Researcher: How does a small helical protein grip a surface that mixes greasy patches, exposed backbone and positive charges? The target is a PTS system protein from Bacillaceae, and the binder has 81 residues.

Target: MKNILLACSSGMSTSLLVTKMEEVAKEQGIEVNIWAVGQDKAQTEMEKADVLLIGPQMRFMKKKFEKMASEYNLPLDVIDPVAYGRVDGKAVLNKALELIGD

Starting binder: SAKEALIEYIRSQHELARFMVRQAELPYIPFHVADFIMLMSPYLSERDVRRFFRMAGRARTREEFLRLLDIIYERLIRRAN

The predicted pose of the binder on its target:
């Protein structure tokens, strides 16, 4: 089971992206738990996560999240704005799995 | 200043929203536009927010959505000044 946390400002695009990622994971036989929270809840949810993906609208928060995540050795990155804009669930899922290191 | 920081934030979010609309397949464009309206809503009147959602619901082409993003941006900048 891979726990993938998205920190996004809010939005319908994030919900759709999660759905697309879940579809790809199912097709690939990968067990995932994917959820999204706003910036104010991101820190409290990090303990549960194997990777953090930051929505491109929150890209300037990356250093702040890195400091918070260091306690958990939690890998993280900003979602590629091309992939986010295209709602490319495969590209985003693959990036999450790459960061986890499996 | 606080005003200058807000204007730069609005400019950067508008630029990103336009980029996403350019990247998206047409059916996904309304989601990116709706996200931008909601993200900017603290800086808009309730009437403007309702008006922009109605305009988004009527838009059909990428160019119409890009134009709407520009209209919203101009309103945001006017209000920030």
């Amino acid at each position: 089971m891979k726990n993938i946390l998205l920190a996004c400002s809010s939005g319908m695009s994030t919900s759709l992206l999660v759905t697309k990622m879940e579809e790809v994971a199912k097709e690939q036989g990968i067990e995932v738990n994917i959820w999204a929270v706003g910036q104010d809840k991101a820190q409290t949810e990090m303990e549960k996560a194997d990777v953090l993906l930051i929505g491109p609208q929150m890209r300037f928060m990356k250093k702040k999240f890195e400091k918070m995540a260091s306690e958990y050795n939690l890998p993280l990155d900003v979602i590629d704005p091309v992939a986010y804009g295209r709602v490319d669930g495969k590209a985003v899922l693959n990036k999450a799995l790459e960061l986890i290191g499996d | 200043s606080a005003k200058e920081a807000l204007i730069e934030y609005i400019r950067s979010q508008h630029e990103l929203a336009r980029f996403m609309v350019r990247q998206a397949e047409l059916p996904y464009i309304p989601f990116h536009v709706a996200d931008f309206i909601m993200l900017m809503s603290p800086y808009l009147s309730e009437r403007d927010v309702r008006r922009f959602f109605r305009m988004a619901g009527r838009a059909r082409t990428r160019e119409e959505f890009l134009r709407l993003l520009d209209i919203i941006y101009e309103r945001l900048i006017r209000r920030a000044n």

Modeller: It has to cover the nonpolar patches while giving buried polar groups partners to replace water. All structures and outcomes here are computed, not measured.

Researcher: Binder Ala24, in a loop, grazes target Gly85 and Arg86. How would you classify Ala24Thr?

Modeller: Strongly detrimental, by prediction. No reliable bound arrangement emerges, perhaps because a branched side chain crowds this turn.

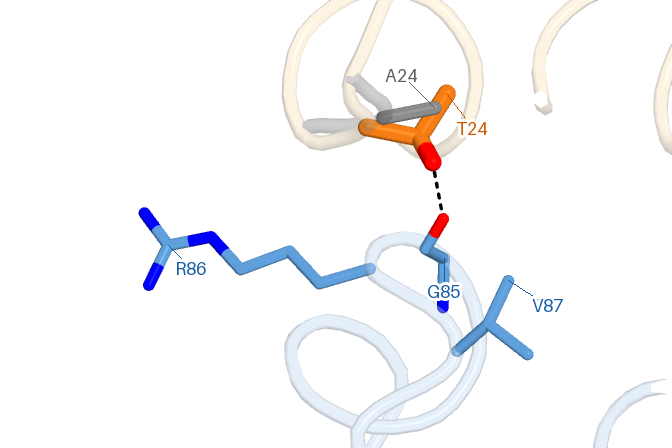
Ala24Thr beside target Gly85, Arg86 and Val87, with the old side chain gray, the new one orange and target residues blue. In every panel, a dashed line is a polar contact in that particular model; the discussion ignores those that don't recur across predictions.

Researcher: Binder Phe31, on the second helix, rests against target Met12 and Leu16. Characterise Phe31Asn.

Modeller: Unfavourable: predicted binding suffers. The binder shifts, and Asn31 hydrogen-bonds to target Ser9 and Gln57. Those bonds apparently cannot replace a ring covering nonpolar side chains.

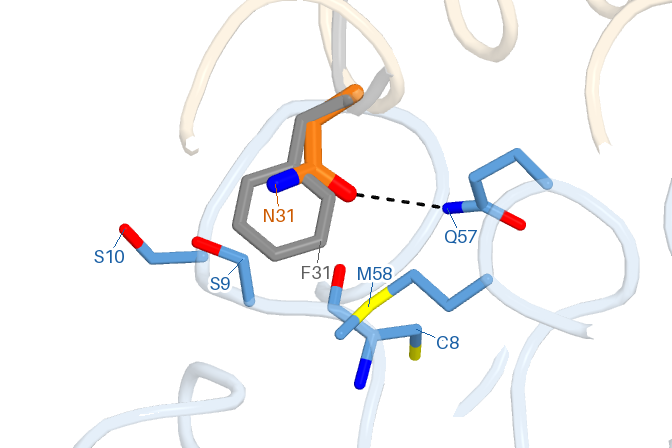
Phe31Asn near target Ser9 and Gln57, with the old binder overlaid on the new pose.

Researcher: Binder Ser12 skims target Arg59, Phe19 lies on target Pro81 and Val82, and Tyr28 meets target Leu16 and Val87 while hydrogen-bonding to Lys20. What happens with Ser12Ala/Phe19Leu/Tyr28Phe?

Modeller: Predicted binding drops sharply, leaving no dependable pose. Losing the Phe19 ring or the Tyr28 hydroxyl could matter, but the mutations cannot be separated.

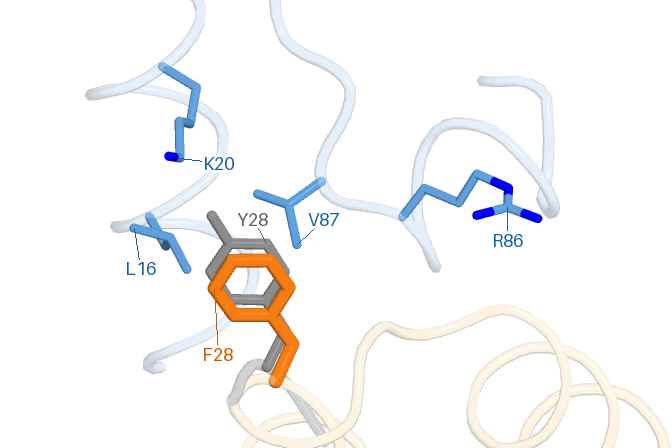
Tyr28Phe with target Leu16, Lys20, Arg86 and Val87.

Researcher: Would binding suffer with Ser12Asp alone, at that glancing contact with target Arg59?

Modeller: No, it is expected to hold steady. Asp12 forms a salt bridge with Arg59, and binder Gln13 settles against target Gln57. The charge pairing may only repay the cost of shedding water.

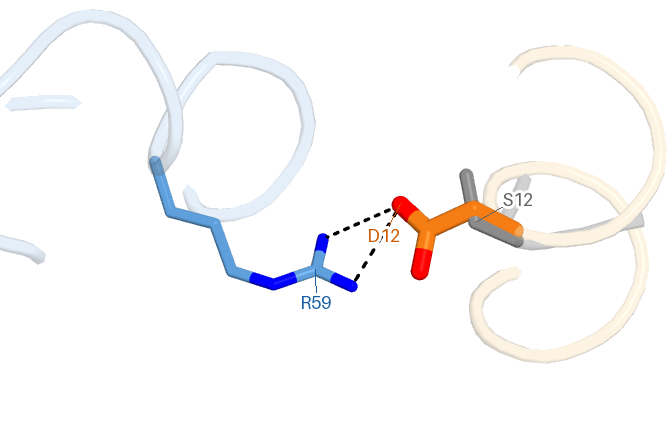
Ser12Asp beside target Arg59.

Researcher: Do we lose affinity with Phe31Tyr, at the ring covering target Met12 and Leu16?

Modeller: No, predicted affinity is kept. Tyr31 retains both contacts and adds packing and a backbone hydrogen bond with target Ser13. The ring probably does most of the work.

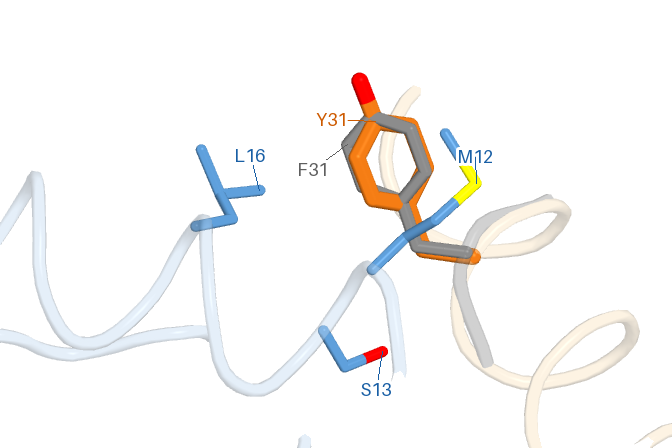
Phe31Tyr with target Met12, Ser13 and Leu16.

Researcher: Binder Leu39 only brushes target Ser9 and Gln57. How would you class those two mutations combined with one there, Ser12Asp/Phe31Tyr/Leu39Met?

Modeller: Enhancing, in the model, and this becomes the current lead. Asp12 pairs with target Arg59, Tyr31 covers Met12 and Leu16, and flexible Met39 lies against Gln57. The first two were neutral singly, which points to Met39 or to the combination, since Leu39Met is untested alone.

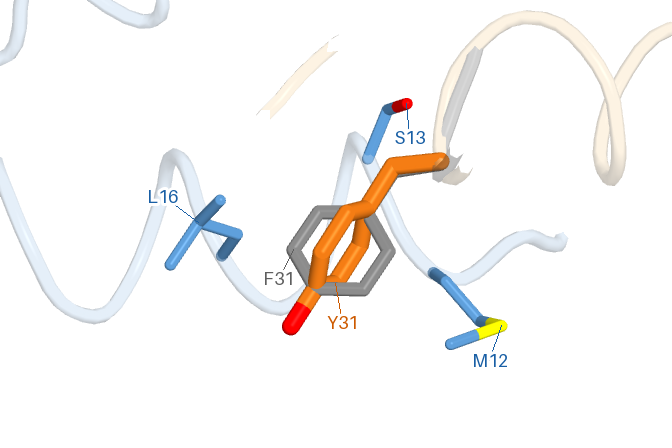
Phe31Tyr, within the triple mutant, with target Met12, Ser13 and Leu16.

Researcher: In this lead, binder Tyr28 spans target Leu16, Lys20 and Val87, hydrogen-bonding to the lysine. What is the effect of Tyr28Leu?

Modeller: Very unfavourable for predicted binding. Leu28 reaches only Val87, so a shorter, purely nonpolar side chain seems unable to span this patch.

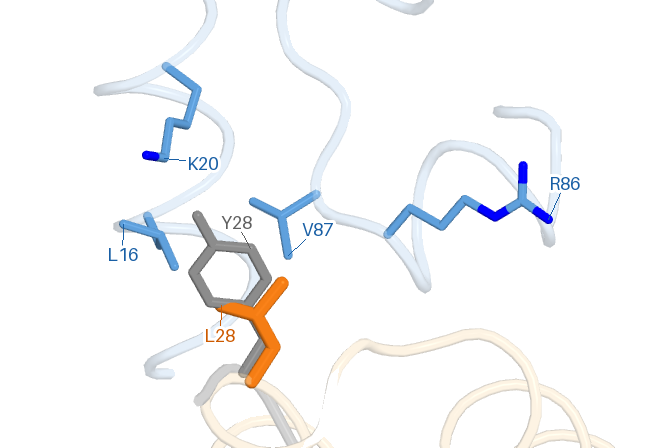
Tyr28Leu with target Leu16, Lys20, Arg86 and Val87.

Researcher: Binder Gln23 touches target Val82 and hydrogen-bonds to Arg86. Suppose we introduce Gln23Asp.

Modeller: Computed binding decreases. Asp23 makes a salt bridge with Arg86, and some packing appears elsewhere, but the Val82 contact goes. Glutamine's length probably lets it serve both neighbours.

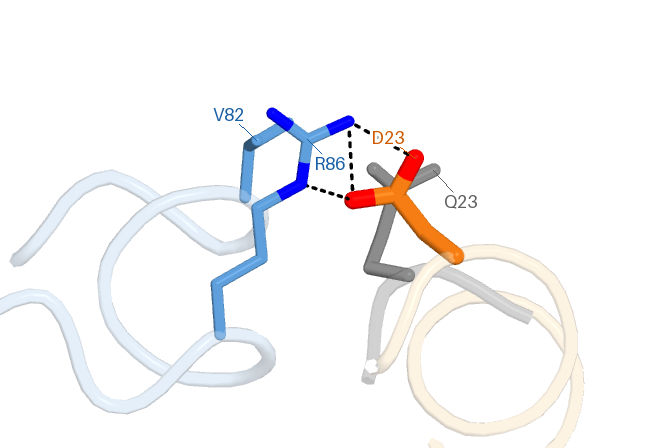
Gln23Asp with target Val82 and Arg86.

Researcher: Would binding suffer if Tyr28Asp replaced the ring lying across target Leu16, Lys20 and Val87?

Modeller: Yes, severely, the model suggests, and it finds no convincing complex. A carboxylate could attract Lys20, but is presumably too short and polar to cover the other two.

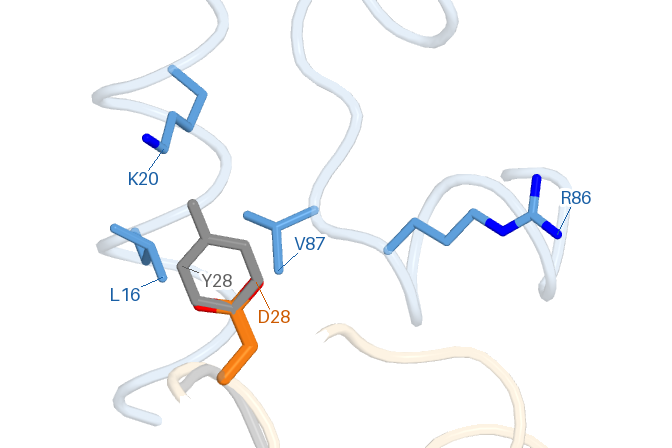
Tyr28Asp overlaid on the earlier pose, near target Leu16, Lys20, Arg86 and Val87.

Researcher: On the binder's first helix, Gln13 hydrogen-bonds to the backbone of target Gln57, Leu16 meets Pro56 and Gln57, and Phe19 covers Pro81 and Val82. Does Gln13Arg/Leu16Glu/Phe19Thr cost affinity?

Modeller: Yes, predicted affinity falls steeply, with no trustworthy placement. Polar replacements likely spoil the helix's nonpolar face, though no single mutation can be blamed.

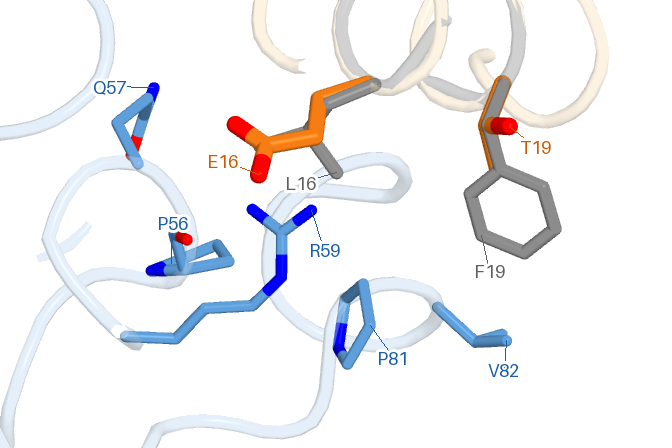
Leu16Glu and Phe19Thr overlaid on the earlier pose, near target Pro56, Gln57, Pro81 and Val82.

Researcher: Binder Asp35 hydrogen-bonds to the backbone of target Met12 and Ser13, and to the serine's side chain. How does Asp35Phe rate?

Modeller: Highly detrimental in the prediction, with no settled binding mode. Backbone NH groups at the start of a helix suit a carboxylate, whereas a bulky ring would likely leave them unpartnered.

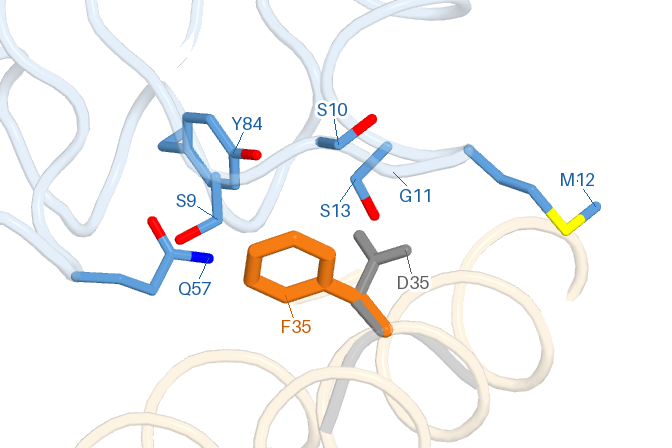
Asp35Phe overlaid on the earlier pose, near target Gly11, Met12 and Ser13.

Researcher: Binder Tyr9 grazes target Phe60, Gln23 contacts Val82 and Arg86, and Tyr31 covers Met12 and Leu16. Characterise Tyr9Lys/Gln23Asn/Tyr31His.

Modeller: Markedly unfavourable: modelled binding suffers and the pose becomes uncertain. A shorter residue at 23 and a more polar one at 31 echo earlier losses, but their shares are unknown.

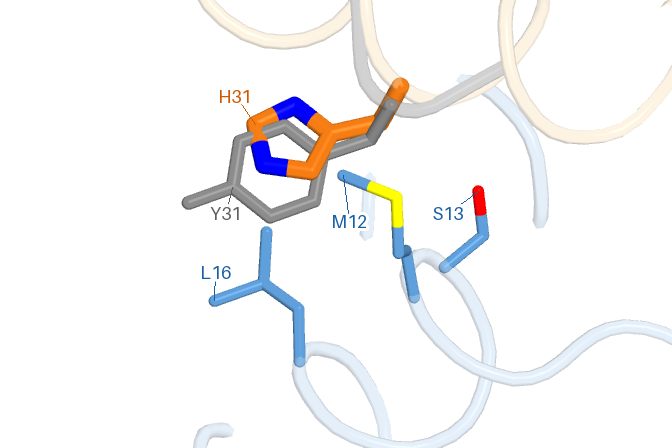
Tyr31His with target Met12, Ser13 and Leu16.

Researcher: What happens with Gln13Glu, where the binder hydrogen-bonds to the backbone of target Gln57?

Modeller: Predicted binding decreases greatly. Glu13 pairs with target Arg59, while binder Asp12 loses its own bridge to it. The acids seem to compete, and glutamate cannot donate the backbone hydrogen bond as an amide can.

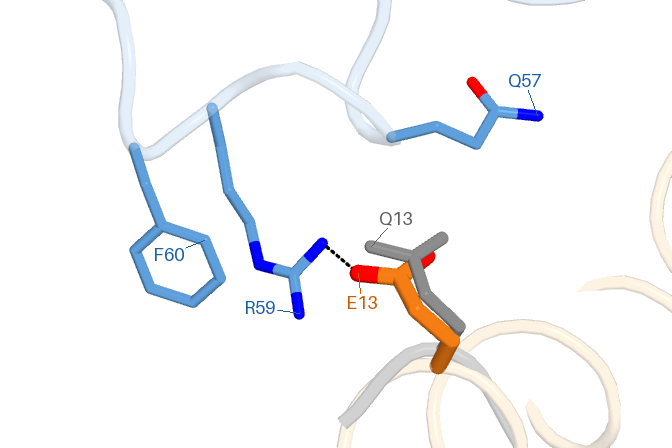
Gln13Glu with target Gln57, Arg59 and Phe60.

Researcher: Binder Met20 sits against target Pro56, Tyr84 and Gly85. Would Met20Phe hurt binding?

Modeller: No, it is predicted to improve, making this the current lead. Phe20 keeps those contacts and also reaches target Gln57 and Pro81, while binder Gln13 and Tyr31 gain packing. The broad ring probably fills this hollow more completely.

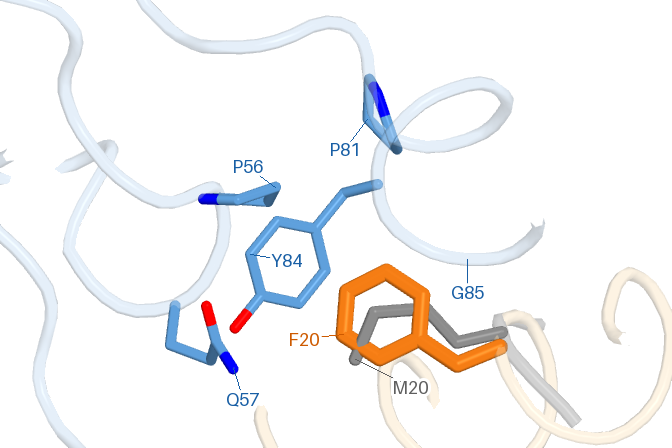
Met20Phe with target Pro56, Gln57, Pro81, Tyr84 and Gly85.

Researcher: Binder Met38 has no lasting contact with the target. Do we lose affinity with Met38Lys?

Modeller: No, the model has us gaining it, and this mutant becomes the current lead. Lys38 makes no consistent contact either, so the interface does not explain the gain.

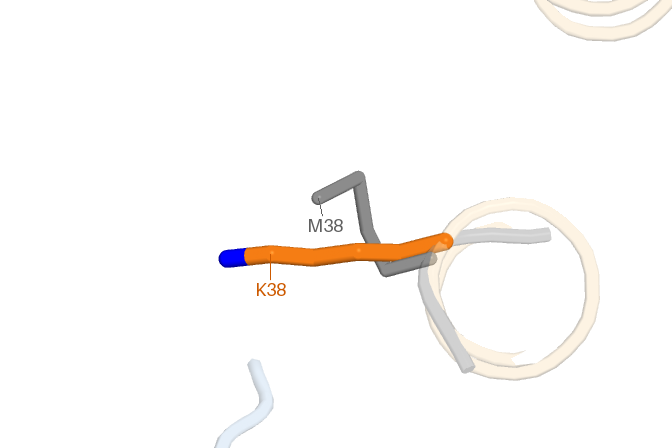
Met38Lys, with no target residue near enough to draw.

Researcher: Binder Ala24 still just skims target Gly85. Classify Ala24Pro.

Modeller: Strongly detrimental, as computed. Pro24 touches target Arg86, but binder Gln23 loses its hold on both Val82 and Arg86. Like threonine, proline may distort a turn that suits alanine.

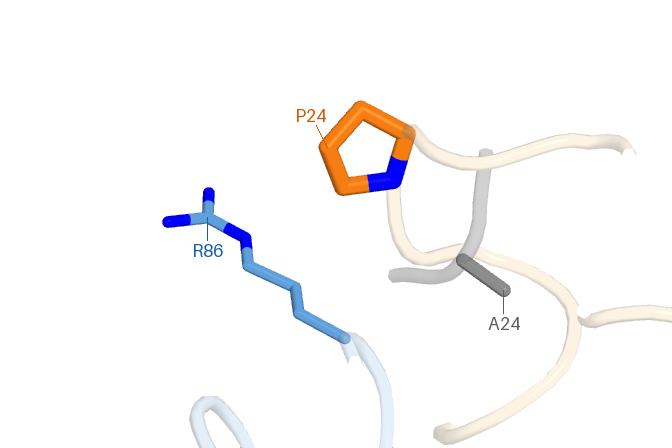
Ala24Pro beside target Arg86, with the old binder overlaid on the new pose.

Researcher: Binder Asp12 pairs with target Arg59, Phe20 fills the hollow by Pro56 and Tyr84, and Tyr31 touches Met12, Ser13 and Leu16. What is the effect of Asp12Glu/Phe20Leu/Tyr31Phe?

Modeller: Neutral: predicted binding is about unaltered, so the lead stands. The salt bridge goes, Leu20 keeps only target Pro81, Tyr84 and Gly85, and Phe31 releases Ser13. Binder Tyr28 loses packing against target Lys20, while Asp35 gains some against Met12. Evidently the lost contacts are dispensable or offset in this combination.

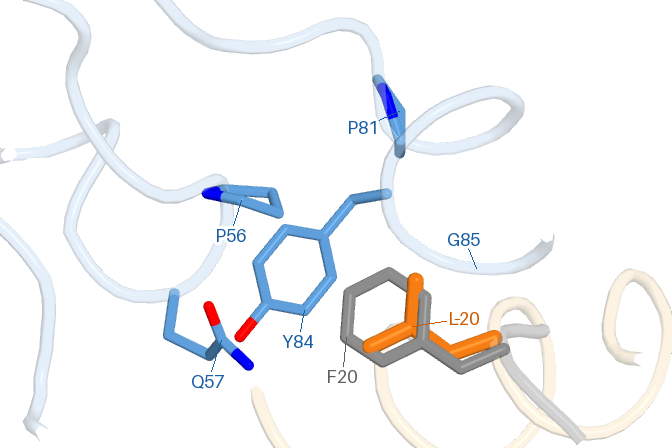
Phe20Leu with target Pro56, Gln57, Pro81, Tyr84 and Gly85.

Researcher: And what happens with Tyr31Phe alone, over target Met12, Ser13 and Leu16?

Modeller: Binding is expected to stay put, and the lead is unchanged. Phe31 gives up Ser13 but covers the other two, again suggesting that the ring matters more than its hydroxyl.

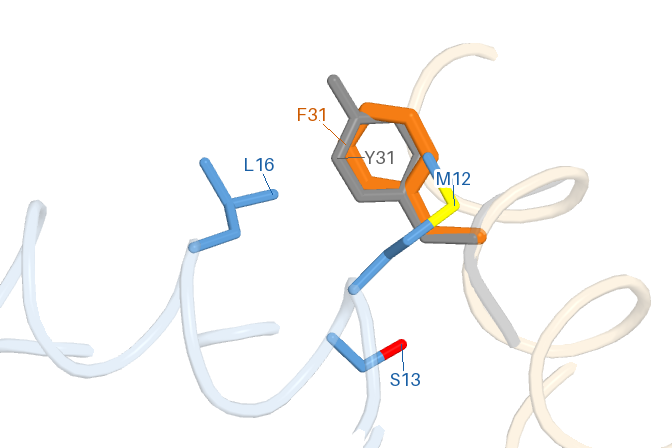
Tyr31Phe with target Met12, Ser13 and Leu16.

Researcher: Which design comes out best overall?

Modeller: The one carrying Ser12Asp/Met20Phe/Phe31Tyr/Met38Lys/Leu39Met. It is predicted to bind far better than the starting design, with a confidently modelled interface.

Final binder: SAKEALIEYIRDQHELARFFVRQAELPYIPYHVADFIKMMSPYLSERDVRRFFRMAGRARTREEFLRLLDIIYERLIRRAN

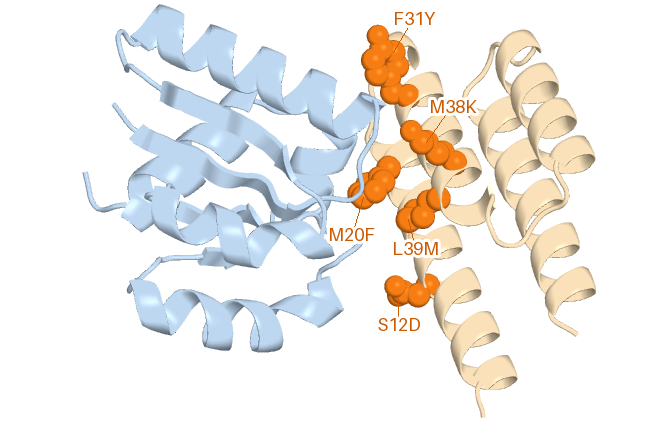
The final complex, with the target pale blue, the binder pale orange and side chains that differ from the start as orange spheres.

Researcher: So what does this target want from a binder?

Modeller: The predictions favour a nonpolar face on the first helix, with binder Leu16, Phe19 and Phe20 covering target Pro56, Pro81, Val82 and Tyr84, although leucine at 20 is tolerated in one combination. Flanking it, they favour glutamine at 13 for the backbone of target Gln57, glutamine at 23 for Val82 and Arg86, and alanine in the turn at 24.

On the second helix, they favour Tyr28 across target Leu16, Lys20 and Val87, either phenylalanine or tyrosine at 31, and Asp35 against the backbone of target Met12 and Ser13. Binder His32 hydrogen-bonds to target Ser13 and Gly85 but is never varied. Lys38 helps for unclear reasons, and Met39 arrives only as part of a combination.

The predictions argue against shrinking the rings at 28 and 31, putting a bulky nonpolar group at 35, or placing threonine or proline at 24. Nor do they reward trading an existing contact for a salt bridge: an acid is tolerated at binder position 12, but acids at 13 and 23 weaken modelled binding even though both pair with a target arginine.